Side-chain changes in a minibinder against HopX1

The target is the type III effector HopX1 from Pseudomonas savastanoi.

Target sequence: MPGYLLLRRLDRRPLDEDSIKALVPADEALREARRALPFGRGNIDVDAQRTHLQSGARAVAAKRLRKDAERAGHEPMPENDEMNWHVLVAMSGQVFGAGNCGEHARIASFAYGALAQESGRSPREKIHLAEQPGKDHVWAETDNSSAGSSPIVMDPWSNGAAILAEDSRFAKDRSAVERTYSFTLAMAAEAGKVARETAENVLTHTTSRLQKRLADQLPNVSPLEGGRYQPEKSVLDEAFARRVSDKLNSDDPRRALQMEIEAVGVAMSLGAEGVKTVARQAPKVVRQARSVASSKGMPPRR

Starting binder sequence: MRRRRRRDDEEEEEEMKKLLRRMERELNRRVKEFKKRLSKGPDSSDKEDMLEELEELIELKSKLKRLQKRFEEIYGE

Predicted structure:
């Protein structure tokens, strides 16, 4: 989150205090989704390289596990039929520790349900799974409690923090976005609890079957050069990323100074916990901002 | 050729100078308010955490002072 706040300040569009507060539980939910899937994304080249193709094999094994569970009539939330598939998607990803955008988005939306309520949001508020029809990508989003602000986007499959939709590569054009599924925060929190408990139970009681499922997938995983993997994408809108990238990549000592000054501004915006983090970790904040602005899959810079 | 870039540099310098002054005033204000809260001591259960937060604010203020000095070195004469 601090990196995104820095990028907004460098672009002379600092976030207001209400938006920063709203982003805190969203960014934690996004980080929980990434921690739940330590083998990463099944279709991203850097994750396949880092995990020696485990990311791909595990994502496919997760897909098969949830299909088998559905075929067997498993209903993890029998009182809420509409949630069963979403819970199976999230659960299966957590069992194998890998997934694609669908697993990431569901786990983030479920984690947000609990975290947002702990931060004071009503259990009747909504979290959504969203996409652009015709684009193969899904993320979690919710309306911002700050009046007039754009929605909050949690896209843990992309590189970056939780951000406002106005800055999102996929969510900026609101007329192109469809909210395909919606959950109350209470339902999302319960689904997350059920998914985690079910995944833990499966891991504890069926370890040899899980190892066999993974072993069966390893021979079928495409090699890195096979074209089934895409580069990591920034969460950021391309125009925003270009504007800040020019400032971040300058050799001008005035720009280096500006970045450090704005990092102090970020610390001041985050309150006591943010002051501790940014005061000690300012170089990390700048590196996070550079990483997000410079992610592969962006058009070449001028 | 006109020096359009010189004028843009002067505007940027002035904006950064204003930002630094605003940030310094705000940090000074927060440190004073924190010291007042600590001296009253009605919430002793959090006192050690509050002292740590005050120390971090003072470090942040010191960092801002060093950045102000670097600003004068880069944009000064």
């Amino acid at each position: 989150m601090p990196g995104y706040l820095l990028l907004r300040r460098l672009d002379r569009r600092p976030l207001d205090e209400d938006s920063i507060k709203a982003l805190v539980p969203a960014d934690e939910a996004l980080r929980e989704a990434r921690r739940a899937l330590p083998f990463g994304r099944g279709n991203i080249d850097v994750d396949a390289q880092r995990t020696h193709l485990q990311s791909g094999a595990r994502a496919v094994a997760a897909k098969r596990l949830r299909k088998d569970a559905e075929r067997a009539g498993h209903e993890p939330m029998p009182e809420n039929d509409e949630m069963n598939w979403h819970v199976l998607v999230a659960m299966s990803g957590q069992v194998f520790g890998a997934g694609n955008c669908g697993e990431h988005a569901r786990i983030a939306s479920f984690a947000y349900g609990a975290l947002a309520q702990e931060s004071g949001r009503s259990p009747r508020e909504k979290i959504h799974l969203a996409e652009q029809p015709g684009k193969d990508h899904v993320w979690a989003e919710t309306d911002n409690s700050s009046a007039g602000s754009s929605p909050i986007v949690m896209d843990p499959w992309s590189n970056g923090a939780a951000i406002l939709a106005e800055d999102s590569r996929f969510a900026k054009d609101r007329s192109a976005v469809e909210r395909t599924y919606s959950f109350t925060l209470a339902m999302a929190a319960e689904a997350g609890k059920v998914a985690r408990e079910t995944a833990e139970n499966v891991l504890t009681h069926t370890t040899s079957r899980l190892q066999k499922r993974l072993a069966d997938q390893l021979p079928n995983v495409s090699p890195l050069e096979g074209g089934r993997y895409q580069p990591e994408k920034s969460v950021l809108d391309e125009a925003f990323a270009r504007r800040v990238s020019d400032k971040l990549n300058s050799d001008d000592p005035r720009r280096a100074l500006q970045m450090e000054i704005e990092a102090v501004g970020v610390a001041m915006s985050l309150g006591a916990e943010g002051v501790k983090t940014v005061a000690r970790q300012a170089p990390k904040v700048v590196r996070q901002a550079r990483s997000v602005a410079s992610s592969k899959g962006m058009p070449p810079r001028r | 050729m006109r020096r359009r870039r010189r004028r843009d540099d002067e505007e940027e310098e002035e904006e950064m100078k204003k930002l630094l002054r605003r940030m310094e005033r705000e940090l000074n204000r927060r440190v004073k308010e924190f010291k007042k809260r600590l001296s009253k001591g009605p919430d002793s259960s959090d006192k050690e955490d509050m002292l740590e937060e005050l120390e971090e604010l003072i470090e942040l203020k010191s960092k801002l002072k060093r950045l102000q000095k670097r600003f004068e070195e880069i944009y000064g004469e």

Every structure and binding outcome described here is computed, and none is measured.

The first variant makes the changes M16I, L57I and L60R in the template, the best design so far, which is initially the starting binder. Binder M16 rests against target L257 and Q258, L57 against target V275, and L60 against target V264, A267 and A279. For this variant, predicted binding deteriorates sharply, and the template stands. No reliable bound arrangement emerges. A charge at position 60 would plausibly suit its nonpolar surroundings poorly, although the three effects cannot be separated.

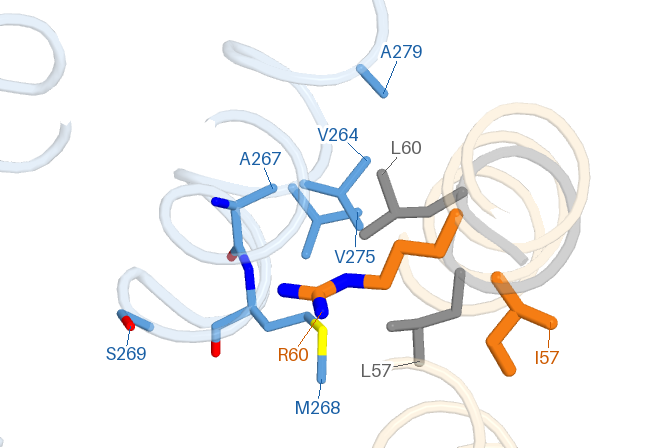
L60R and L57I laid onto the template's pose, with old side chains gray, new ones orange, and target residues, including V264, A267, V275 and A279, blue. Here and below, any dashes link polar atoms that lie close in one sampled model; the text goes by what most predictions agree on, which may be fewer bonds.

The next variant combines E52W, E56Y and I74D. Binder E52 forms a salt bridge with target K276, E56 touches target K276 and pairs with R280, and I74 lies against target P253, R254 and L257. Modelled affinity worsens, and the changes are dropped. W52 still touches target K276, Y56 meets target G271, A272 and V275, and D74 only grazes target L257. Binder L60 also loses target V264. The missing charge pairs and reduced nonpolar contact may both contribute.

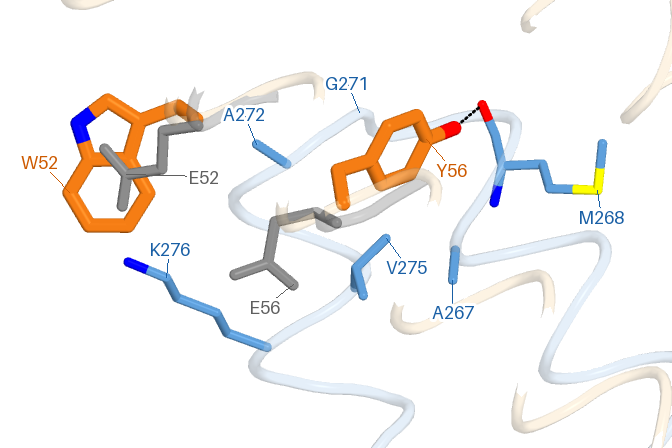
E56Y and E52W near target G271, A272, V275 and K276, with the template laid onto the variant's pose.

E12Y replaces a glutamate in the binder's first helix that forms a salt bridge with target R255. As a result, much predicted affinity is lost, and E12 stays. The tyrosine leans on target R12 and Q258, while binder I74 loses contact with target P253. An aromatic ring appears to be a poor substitute for a negative charge in this arginine-rich region.

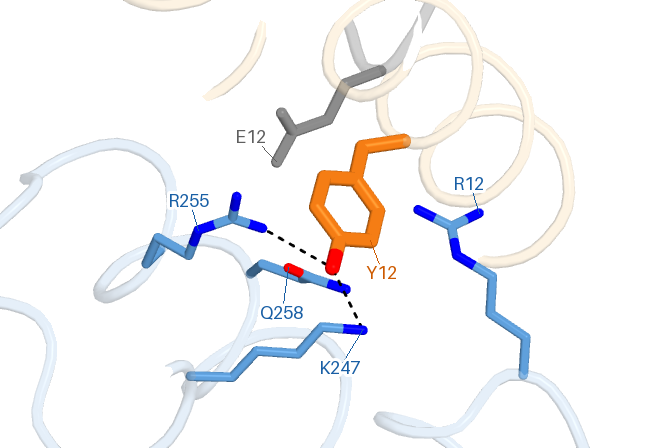
E12Y among target R12, K247, R255 and Q258.

R30P, F71I and Y75M come together. Binder R30 touches target M268 and hydrogen-bonds to its backbone, F71 contacts target L257, and Y75 lies along target R254. The combination seems to diminish computed affinity greatly and is discarded. The binder cannot be placed with confidence. Proline cannot make the arginine's hydrogen bond and may distort the first helix, but removing two aromatic side chains could also matter.

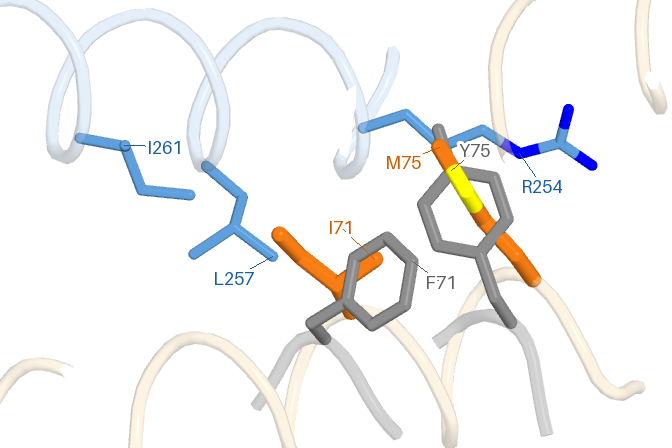
F71I and Y75M beside target R254, L257 and I261.

M16H alters only the binder methionine that touches target L257 and Q258. Binding is predicted to deteriorate severely, so the template is unchanged. With no dependable model of the complex, the reason is tentative: a rigid, polar ring may fit badly where a long, flexible chain can lie along the target helix.

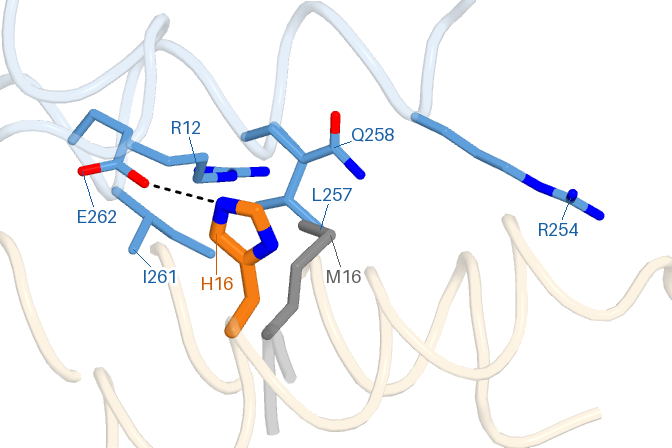
M16H near target L257, Q258 and I261.

L64V shortens a leucine in the binder's second helix that only brushes target V264. Computed affinity improves, and this variant becomes the template. The valine touches target V264 just as lightly, so the contacts do not explain the gain.

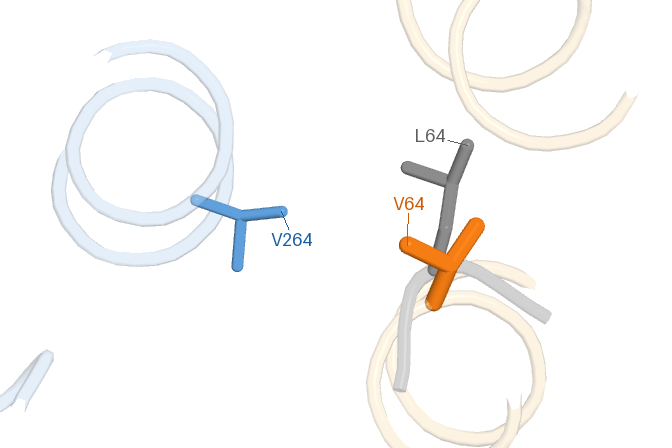
L64V opposite target V264.

E26Y replaces a binder glutamate that rests on target M268. With this change, predicted affinity is lost, and E26 is retained. The tyrosine still touches target M268, but binder R30 loses its hydrogen bond to that residue's backbone. The salt bridge from binder E56 to target R280 also disappears, as does the contact from binder L67 to target L257. The larger ring may shift how the binder sits.

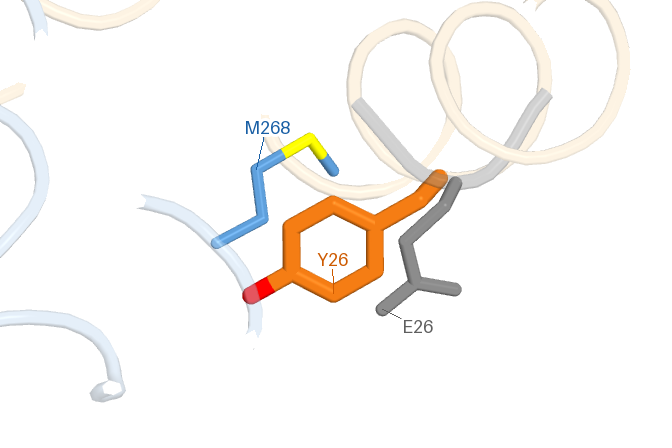
E26Y next to target M268.

Another variant carries M23K, E56N and R70L. Binder M23 sits against target I261, V264 and M268. E56 touches target K276 and forms a salt bridge with R280, while R70 touches target L257 and forms one with E260. These changes seem to diminish modelled affinity drastically, and none is kept. The docking is uncertain. Placing a charge against a hydrophobic patch and removing two salt bridges are both plausible causes.

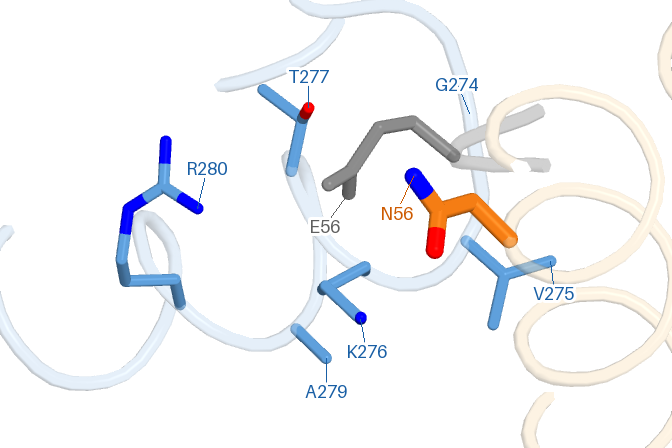
E56N near target K276, A279 and R280.

L20Q, L27A and L60E replace three binder leucines. L20 contacts target I261, L27 contacts target M268, and L60 contacts target V264 and A279. For this variant, expected binding deteriorates steeply, and the leucines stay. No convincing complex is obtained. Each change makes the binding face less hydrophobic, which probably suits these nonpolar partners poorly, though no single change can be blamed.

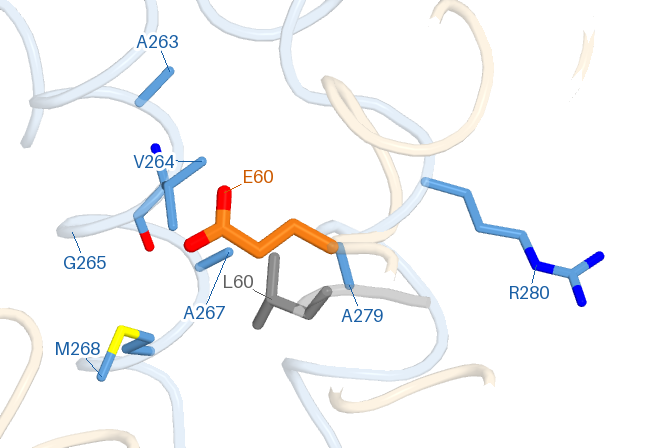
L60E laid onto the template's pose, near target V264, A267 and A279.

E12D, E53W and L60I are made together. In the current template, binder E12 pairs with target R12 and R255, E53 touches target A272, and L60 touches target V264 and A279. Predicted affinity worsens, and the variant is set aside. D12 forms salt bridges with target R12, K247 and R255 and a hydrogen bond with Q258, and binder D8 and E11 also pair with target R12. However, W53 finds no lasting partner and I60 meets target V275 instead. Binder L27 loses target M268, R30 loses its hydrogen bond to that residue, and L67 loses target L257. Extra charge pairs at one end apparently fail to offset these losses.

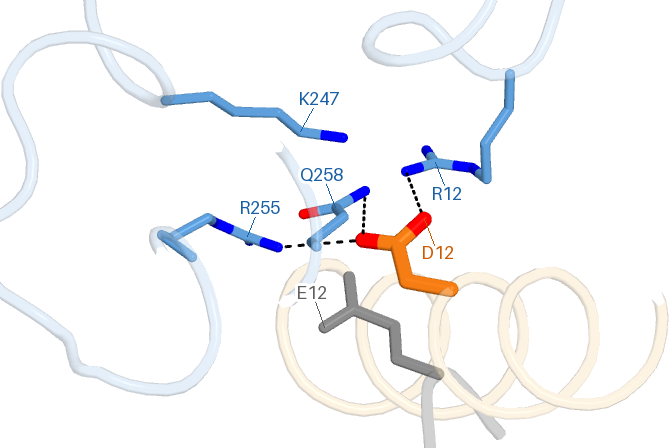
E12D among target R12, K247, R255 and Q258.

R30V replaces the binder arginine that hydrogen-bonds to the backbone of target M268. As a result, a great deal of computed affinity is lost, and R30 remains. The valine makes no persistent contact with the target, and binder L67 separates from target L257. This isolated change suggests that the arginine's reach and hydrogen bond matter, consistent with the variant containing R30P.

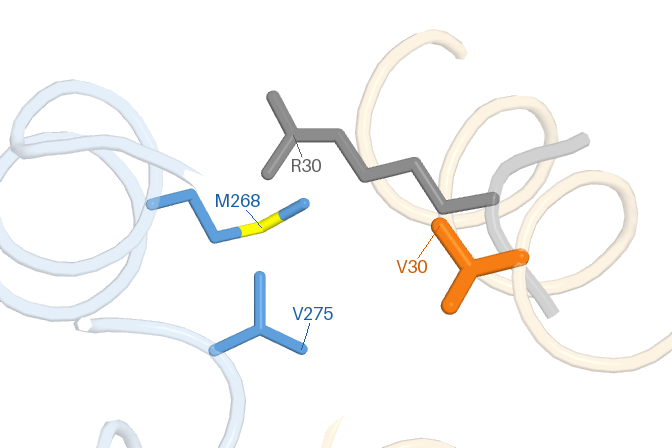
R30V near target M268 and V275.

The next changes are L20Q, K63S and F71H. Binder L20 touches target I261, K63 pairs with target E260 and touches V264, and F71 rests on target L257. Together they seem to diminish predicted affinity severely and are not carried forward. The model offers no trustworthy placement. Weaker hydrophobic contact and the missing salt bridge could each contribute.

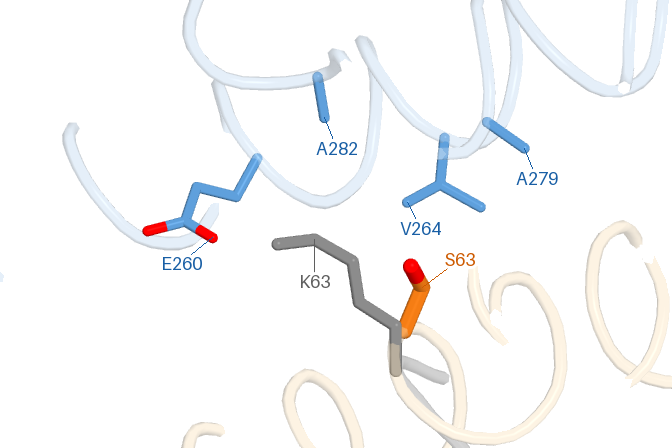
K63S laid onto the template's pose, near target E260, V264, A279 and A282.

M16K, M23Y and E56S form another variant. Binder M16 now touches target Q258 and I261, M23 touches target I261, V264 and M268, and E56 touches target K276 and pairs with R280. For this variant, binding is predicted to improve, and it becomes the template. K16 lies along target L257, Q258 and I261. Y23 keeps the methionine's partners, adds target G265 and hydrogen-bonds to target R9. S56 touches only target K276. Elsewhere, binder E12, L60 and R70 lose target R255, V264 and L257, respectively. The ring may fill space over the glycine, and lysine may mimic methionine's flexible chain better than histidine or isoleucine does, but no change is tested alone.

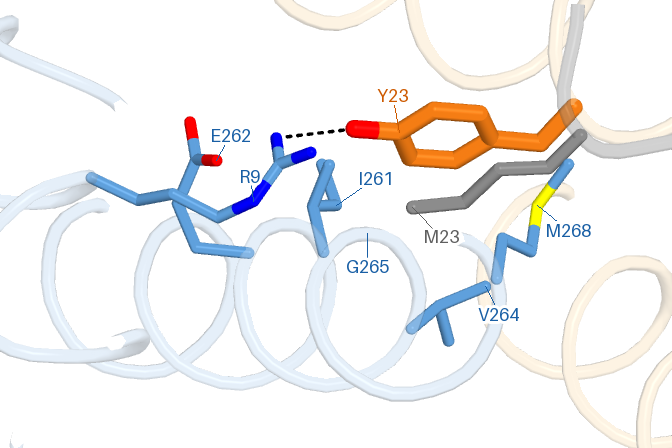
M23Y with target R9, I261, V264, G265 and M268.

R6T, L19K and S56N are introduced together. Binder R6 has no stable contact with the target, L19 touches target I261, and S56 touches target K276. Modelled affinity improves, and all three changes are kept. T6 likewise lacks a steady partner. K19 still touches target I261 and gains a salt bridge with E262, although it approaches the like charge of target R9. N56 keeps target K276 and hydrogen-bonds to R280. Binder L57 gains target V275, while L60 and K63 both gain target V278, the former leaving A267 and A279 and the latter V264. The new polar contacts may account for the gain, though their shares are unknown. N56 also occurs in the discarded variant with M23K and R70L, so it does not ensure a gain.

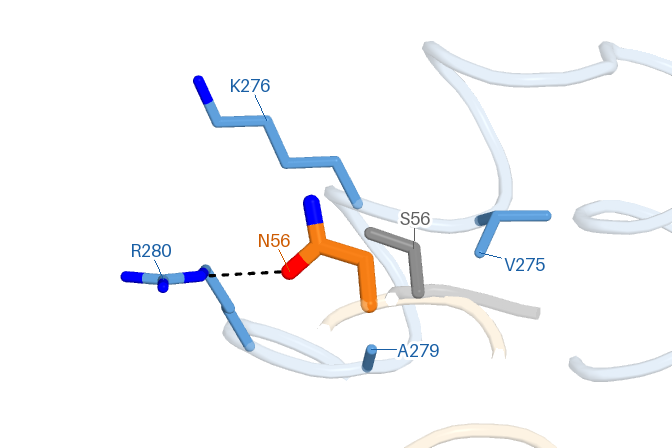
S56N beside target V275, K276, A279 and R280.

This last variant is the best design overall and is predicted to bind far better than the starting binder, with a confidently modelled interface. It differs from the start by R6T, M16K, L19K, M23Y, E56N and L64V.

Final binder sequence: MRRRRTRDDEEEEEEKKKKLRRYERELNRRVKEFKKRLSKGPDSSDKEDMLEELENLIELKSKVKRLQKRFEEIYGE

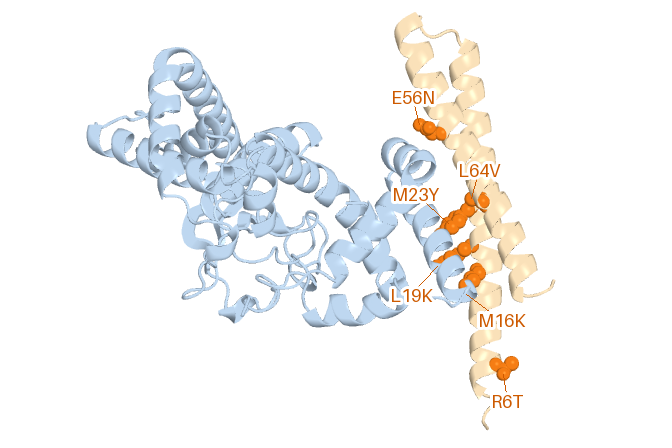
The whole final complex, with the target pale blue, the binder pale orange, and side chains that differ from the start as orange spheres.

The predictions favor a binder whose two helices cover the hydrophobic strip of target L257, I261, V264 and M268, along with nearby V275 and V278. Binder L20, Y23 and L27 supply nonpolar or aromatic surface from the first helix, and L57, L60, L67, F71 and I74 from the second, although evidence for these comes only from contacts and combined changes. Single changes favor valine over leucine at binder position 64, glutamate over tyrosine at 12 and 26, and an arginine at 30 that reaches the backbone of target M268. Position 16 appears to suit a long, unbranched side chain.

Around that strip, the predictions favor complementary polar groups: binder E15 with target R12, K19 with target E262, E52 with target K276, N56 with target R280, and R70 with target E260. They disfavor histidine at binder position 16, and combinations that put a charge at 23, 60 or 74 or make 20, 27 or 71 smaller or more polar. Additional salt bridges at the edge are not expected to help when they come at the expense of contacts with target L257 and M268.